The target is the N-terminal domain of a bifunctional DNA primase/polymerase from Streptomyces.

Target sequence: MNPTLTHTDADLSDLILGPLELGWLRPTGRVPDVLLAWENGALGEVPAGLAWDVVRLPTGVAYETVRRLRTARAPLGPVLATPLGVDFLVTPGSADGWDAPGSARLPDRTLVLLPHPDYFEPRHLGNRSWIVRPATGALTEGPALRDAYALARATAQTTR

Starting binder sequence: DDDDDDDDDELRRELERLRARLQRLKGMDPGDPRFQREWRAFARDFVRYVRRLVRSGRFPWLEGEIEMISDDPRPAYMAYMRYLIRQLRRAFDR

Co-folded model of the target and the binder:
Amino acid sequence: MNPTLTHTDADLSDLILGPLELGWLRPTGRVPDVLLAWENGALGEVPAGLAWDVVRLPTGVAYETVRRLRTARAPLGPVLATPLGVDFLVTPGSADGWDAPGSARLPDRTLVLLPHPDYFEPRHLGNRSWIVRPATGALTEGPALRDAYALARATAQTTR
Amino acid sequence: DDDDDDDDDELRRELERLRARLQRLKGMDPGDPRFQREWRAFARDFVRYVRRLVRSGRFPWLEGEIEMISDDPRPAYMAYMRYLIRQLRRAFDR
Repeated sequence: MNPTLTHTDADLSDLILGPLELGWLRPTGRVPDVLLAWENGALGEVPAGLAWDVVRLPTGVAYETVRRLRTARAPLGPVLATPLGVDFLVTPGSADGWDAPGSARLPDRTLVLLPHPDYFEPRHLGNRSWIVRPATGALTEGPALRDAYALARATAQTTR
Repeated sequence: DDDDDDDDDELRRELERLRARLQRLKGMDPGDPRFQREWRAFARDFVRYVRRLVRSGRFPWLEGEIEMISDDPRPAYMAYMRYLIRQLRRAFDR
């Protein structure tokens, strides 16, 4: 049973989605290989920087960061919980120069391990679970992510 | 009902025949020369079928997928064809 995690009822990622949408993955050139991995119950392996960049936030503030992006009505791309933190797929180049404390833009060519989109919380594969499932190819913008993260960090400091 | 129902039934039956062919190919040894020949014939027939669906106008999303169809018999491209067939089966079920 998934708890309801909505800040707005207008979050399109929670609406009825059609069959598996791969627009976010097509520009990587890895769709056939990722589909094969998913058919075999494995994680897809995609280098960061092929079609999107990745910013990793600490788990403790990532959910509030997502809430703030939704409240701001900012474009919100896929968000993946991992054992190392929460990975936000962002528009290429939009997180260049990322220096927000406690977080990092992953280097180009870092392998990102992607479960099938049906593994969203509380389901996981390899300790990975989608917080925001990939859909039509929308990506988060680095500046909006930086702003939302800064606010989420401030909130965490005041509430502990 | 109208004349489109008969065309839909024929298109559905062709899809199921293609699905059955692909399932048989999945069971073949990829090193068998028959596999290479049968795979390329399947890919050619599948491209023709997809183009027919695109011309029908019923599956506008499908046009973007056709460029990914390959006659390369690697397992990844077989997985892609299985994905397309699954999506089409769902689309016909509406």

All structures and effects are computed, not measured, and come from comparing predicted interfaces.

The first candidate changes the binder's Glu65 to Gln, Ala79 to Met and Tyr80 to Leu. Glu65 forms a salt bridge with target Arg26, Ala79 touches target Leu36, and Tyr80 lies against target Val31 and Leu35. The starting design, our reference, is predicted to remain the better binder. The candidate has no reliable placement, perhaps because it loses a charge pair while reshaping nonpolar contacts.

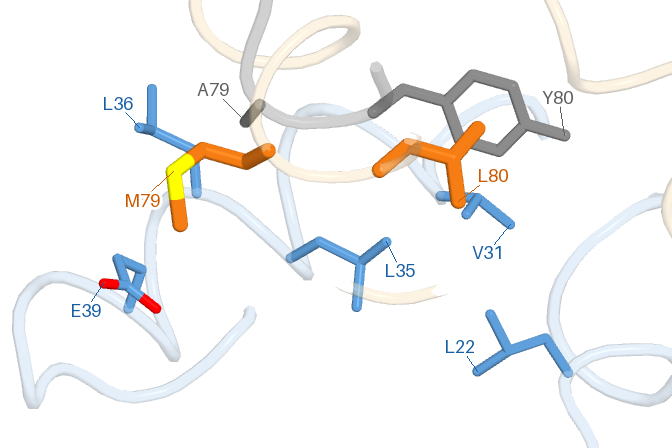
Ala79 to Met and Tyr80 to Leu near target Val31, Leu35 and Leu36, with old side chains gray, new ones orange and target residues blue. Dashes in these pictures mark polar contacts in a single prediction; the description keeps to bonds found in a majority of the models.

Next come Met68 to Leu, Tyr80 to Glu and Arg90 to Lys. Met68 and Tyr80 share target Val31, with Met68 also reaching Pro32, while Arg90 has no steady partner. The modeled complex is destabilized, and its arrangement is uncertain. A carboxylate at 80 probably suits this nonpolar surface poorly.

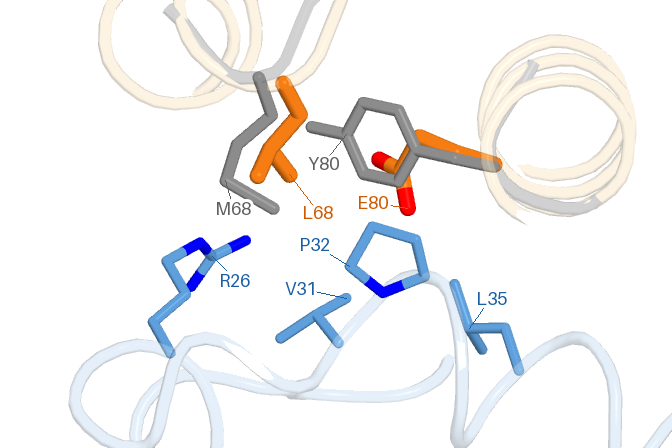
Tyr80 to Glu and Met68 to Leu, overlaid on the reference pose near target Val31, Pro32 and Leu35.

Glu65 to Thr, Pro75 to Arg and Arg82 to Gln alter the residues meeting target Arg26, Leu36 and Glu39, respectively. The predicted interaction loses strength against the reference. No dependable contacts emerge, and removing two salt bridges at once is a plausible cause.

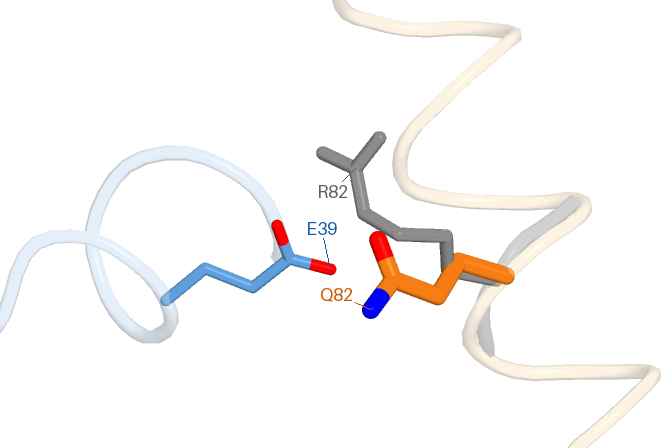
Arg82 to Gln, overlaid on the reference pose beside target Glu39.

Glu65 to Asp, Met68 to Gln and Tyr80 to Val revisit the partners of target Arg26 and the Val31, Pro32 and Leu35 patch. Of the two designs, the better predicted binder is the candidate, which becomes the reference. Asp65 keeps the salt bridge, Gln68 touches Val31, Val80 rests on Pro32, and binder Ala76 now reaches Leu36. Compact valine may let the helices sit closer, though no single substitution can be credited.

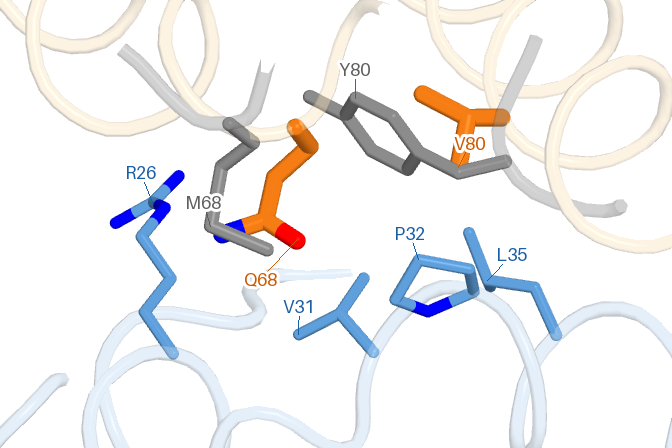
Tyr80 to Val and Met68 to Gln near target Val31, Pro32 and Leu35.

The following candidate carries Ala76 to Ile, Gln87 to Glu and Arg94 to Pro. Ala76 sits against target Pro32 and Leu36, while Gln87 and Arg94 graze the target loop at Pro19. The reference is expected to remain much the better binder. The candidate finds no clear position, possibly because isoleucine crowds a tight spot.

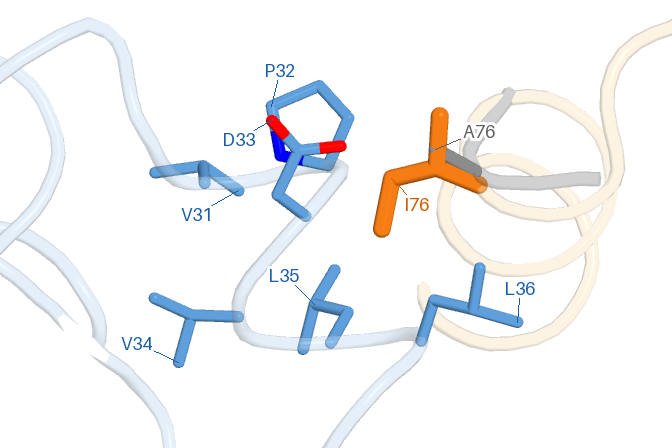
Ala76 to Ile, overlaid on the reference pose near target Pro32 and Leu36.

Gln68 to Thr, Ala79 to Gly and Val80 to Asp replace residues touching target Val31, Leu35 with Leu36, and Pro32, respectively. In the model, the complex is greatly destabilized and cannot be placed with confidence. Glycine tends to loosen helices, and aspartate would be costly to bury against nonpolar groups.

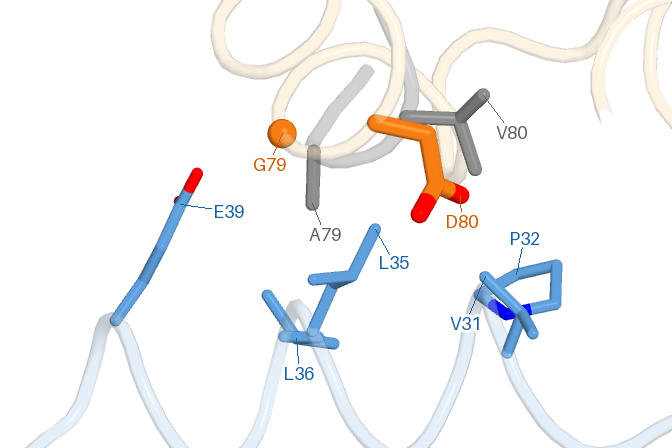
Val80 to Asp and Ala79 to Gly, overlaid on the reference pose near target Pro32, Leu35 and Leu36.

Gln68 to Asn, Pro75 to Ser and Tyr77 to Leu change the binder's contacts with target Val31, Leu36 and Pro32, in that order. The computed interaction loses much of its strength, leaving the geometry unresolved. All three replacements are smaller and may cover the patch less well.

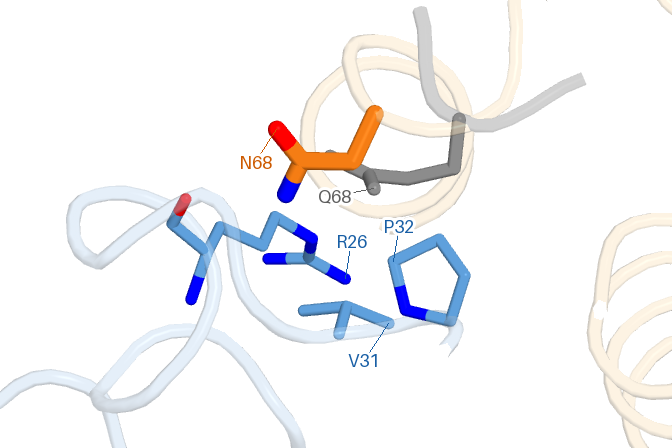
Gln68 to Asn, overlaid on the reference pose near target Arg26, Val31 and Pro32.

Another candidate combines Pro75 to Leu, Ala76 to Gly and Arg82 to Phe. Pro75 and Ala76 both touch target Leu36, and Arg82 pairs with target Glu39. The better predicted binder is the reference, by a wide margin. The candidate's docking is uncertain, perhaps because phenylalanine cannot form the salt bridge and the helix's first turn becomes more flexible.

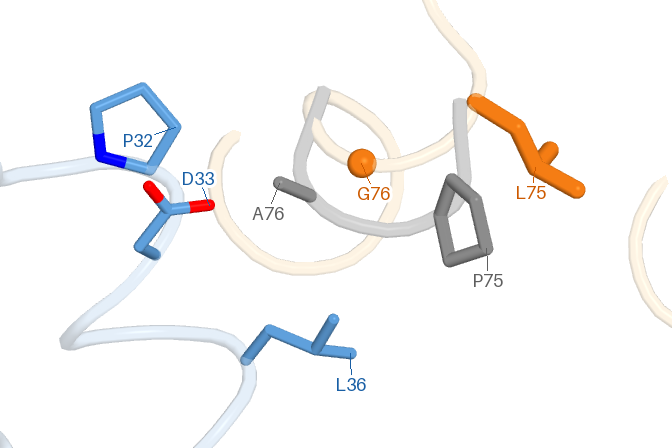
Ala76 to Gly and Pro75 to Leu, overlaid on the reference pose near target Pro32, Asp33 and Leu36.

Gln68 to Asn returns with Val80 to Ile and Gln87 to Arg. The old residues meet target Val31, Pro32 and, lightly, Pro19 and Leu20. With these substitutions, the reference is predicted to stay far ahead. No trustworthy complex results, and the contacts do not show which change is responsible.

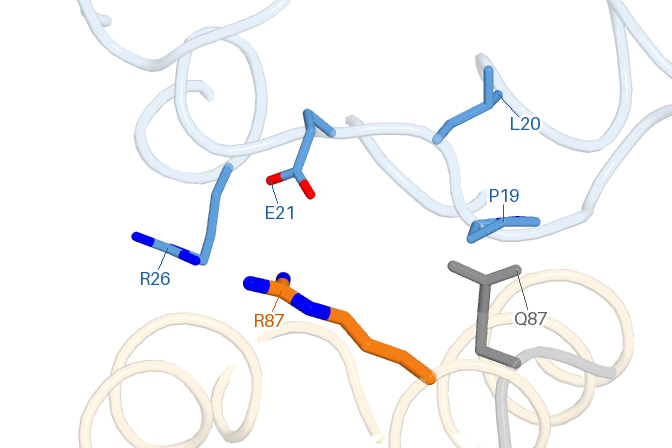
Gln87 to Arg near target Pro19, Leu20, Glu21 and Arg26.

Next are Pro75 to Lys, Ala79 to Leu and Arg94 to Asp. Pro75 and Ala79 share target Leu36, and Arg94 brushes target Pro19. The modeled complex is strongly destabilized, with no settled orientation. Methionine, glycine and now leucine at 79 have all accompanied losses, suggesting that alanine is about the right size.

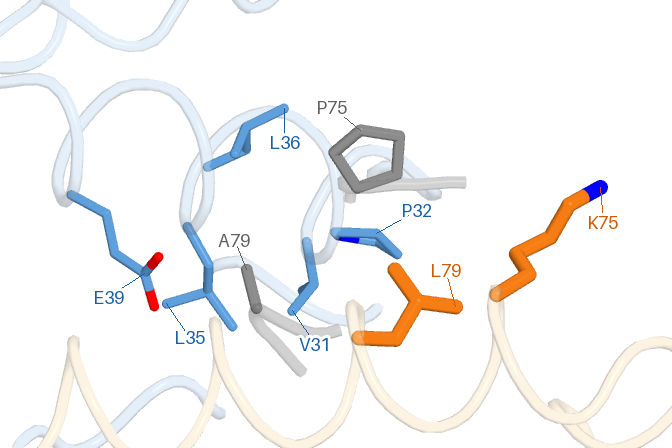
Ala79 to Leu and Pro75 to Lys, overlaid on the reference pose near target Leu35 and Leu36.

Arg86 to Met, Gln87 to His and Arg90 to Gln lie late in the binder's fourth helix. Arg86 forms a salt bridge with target Asp14, Arg90 hydrogen-bonds to that residue's backbone, and Gln87 skims the nearby target loop. The predicted interaction weakens sharply, and its contacts cannot be assigned. Losing two positive charges beside an acidic site probably contributes.

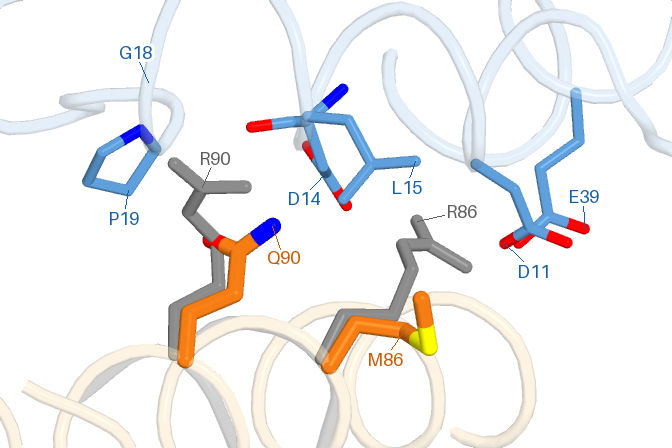
Arg86 to Met and Arg90 to Gln, overlaid on the reference pose near target Asp11, Asp14 and Glu39.

Tyr77 to Phe, Tyr83 to Asp and Arg90 to Tyr affect the partners of target Pro32, Leu22 with Leu35, and Asp14, respectively. Of the two, the reference is expected to bind far better. The candidate lacks a credible placement, plausibly because a charge replaces the ring covering two leucines.

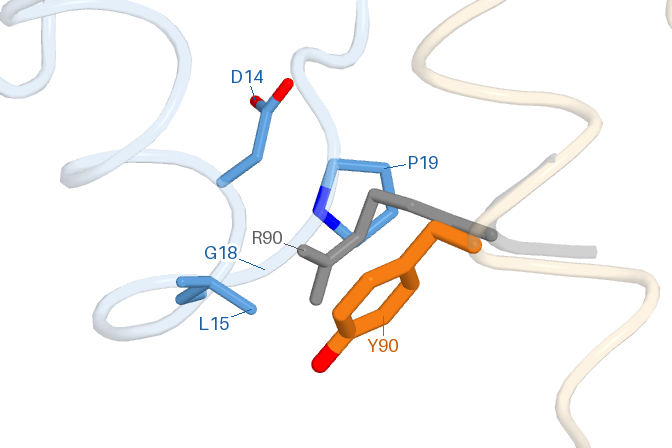
Arg90 to Tyr, overlaid on the reference pose near target Asp14, Leu15 and Pro19.

Tyr77 to Met, Ala79 to Arg and Arg90 to Leu again alter residues facing target Pro32, Leu35 with Leu36, and Asp14. The reference keeps a large predicted lead, and the candidate's position is undetermined. Arginine is probably too long and polar for 79, while leucine's side chain at 90 cannot hydrogen-bond.

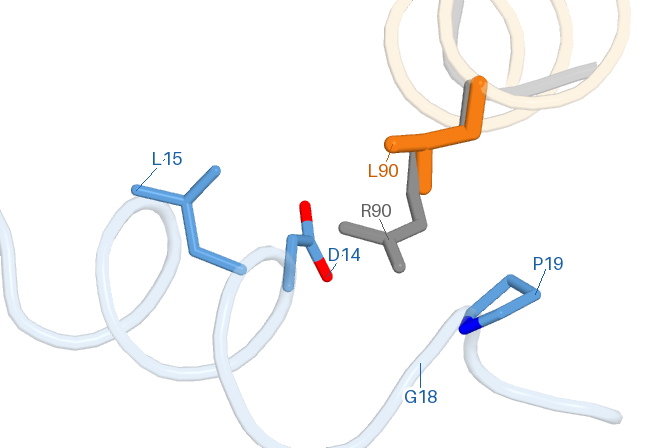
Arg90 to Leu, overlaid on the reference pose near target Asp14, Leu15 and Pro19.

Now come Ala20 to Glu, Lys26 to Thr and Gly64 to Gln. The first two, in the binder's first helix, have no steady target contact, and Gly64 only grazes target Arg26. The modeled complex is stabilized, and this candidate becomes the reference. Gln64 lies against Arg26 and hydrogen-bonds to it, while the other two still have no steady partner. The glutamine is the likeliest contributor, and may also stiffen its helix, but it is not tested alone.

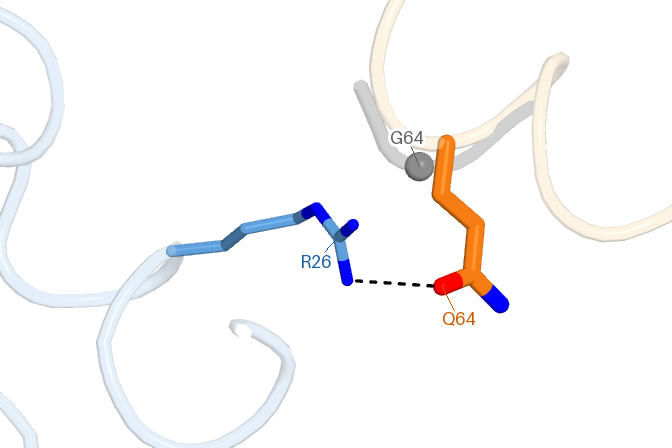
Gly64 to Gln beside target Arg26.

Val50 to Leu, Trp61 to Glu and Leu88 to Ile change binder residues that make no consistent target contact. The computed interaction loses considerable strength, and no well-defined complex appears. Interface contacts do not explain this, though the binder's own packing may be disturbed.

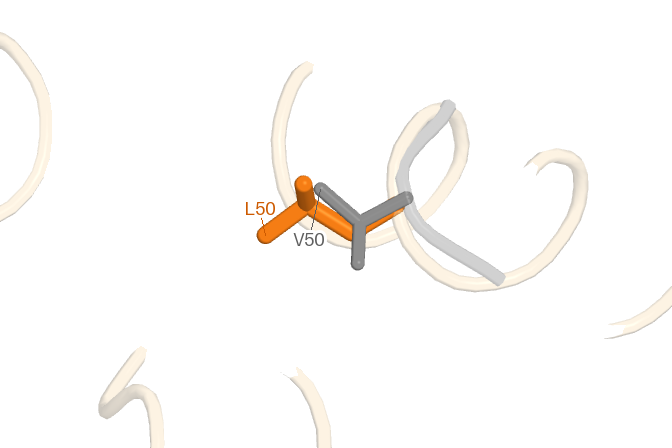
Val50 to Leu, overlaid on the reference pose, with no target residue close enough to draw.

The next candidate has Asp65 to Trp, Arg74 to Asn and Tyr83 to Val. Asp65 pairs with target Arg26, Arg74 brushes target Asp33, and Tyr83 covers target Leu20, Leu22 and Leu35. The better predicted binder, by far, is the candidate, which becomes the reference.

The binder shifts, and Trp65 takes over all three leucines. Val83 touches target Glu39, and Asn74 has no steady partner. Binder Trp61 reaches target Pro19, Gln64 trades Arg26 for contact with target Leu22 and a hydrogen bond to its backbone, and Ala79 loses Leu35. Shrinking residue 83 probably makes room for the tryptophan, whose broad ring suits the leucine cluster, so the two may work as a pair.

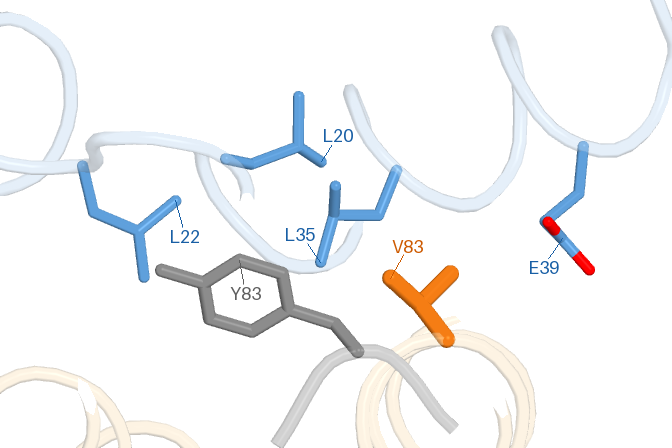
Tyr83 to Val near target Leu20, Leu22, Leu35 and Glu39.

Arg44 to Glu, Trp65 to Asp and Asp72 to Ala follow. Of these binder residues, only Trp65 steadily touches the target, at the three leucines. The reference is predicted to remain much the stronger binder, and the candidate has no convincing placement. Asp65 was acceptable alongside Tyr83, but with Val83 neither position offers a ring to cover the leucines, which likely explains the loss.

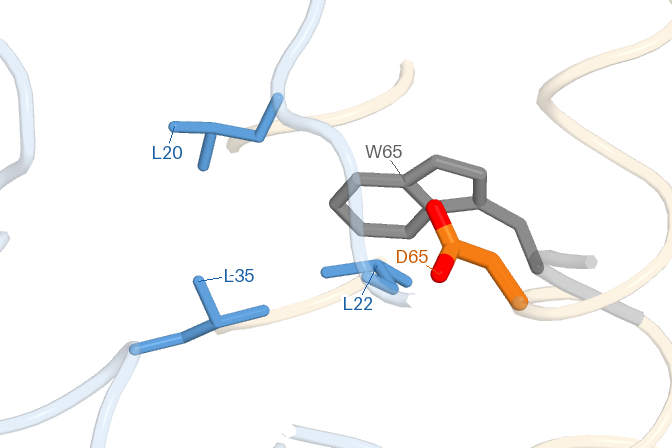
Trp65 to Asp, overlaid on the reference pose near target Leu20, Leu22 and Leu35.

The best design overall is the one that introduced Trp65, predicted to bind far better than the start through a confidently modeled interface. It carries Ala20 to Glu, Lys26 to Thr, Gly64 to Gln, Glu65 to Trp, Met68 to Gln, Arg74 to Asn, Tyr80 to Val and Tyr83 to Val.

Final binder sequence: DDDDDDDDDELRRELERLRERLQRLTGMDPGDPRFQREWRAFARDFVRYVRRLVRSGRFPWLEQWIEQISDDPNPAYMAVMRVLIRQLRRAFDR

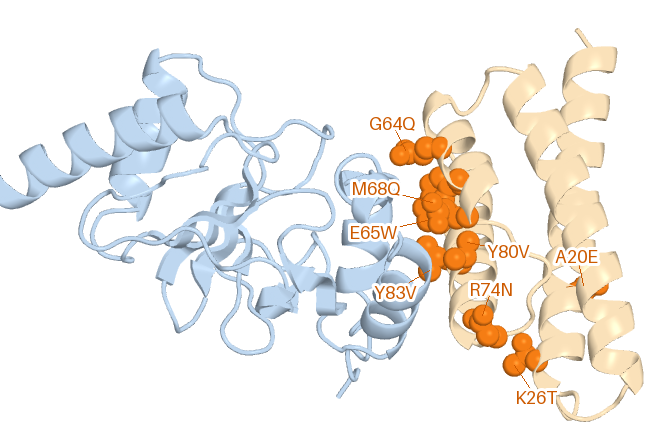
The final complex, with the target pale blue, the binder pale orange and side chains that differ from the start as orange spheres.

The predictions favor an aromatic ring over target Leu20, Leu22 and Leu35, best supplied by binder Trp65 with a small Val83. Against target Val31, Pro32 and Leu36, they favor compact Pro75, Ala76, Ala79 and Val80, flanked by Gln68 and Tyr77. At the target's loop, Trp61 meets Pro19, while Gln64 and Gln87 hydrogen-bond to the backbone. Around the rim they favor complementary charges: binder Glu67 with target Arg26, Arg82 and Arg86 with target Glu39, and Arg90 with target Asp11.

Since substitutions always came in groups, the cautions are tentative. The predictions disfavor glycine or bulk at 76 and 79, acids at 80, replacing Pro75, Tyr77 or the rim arginines, and leaving the target's leucine cluster uncovered.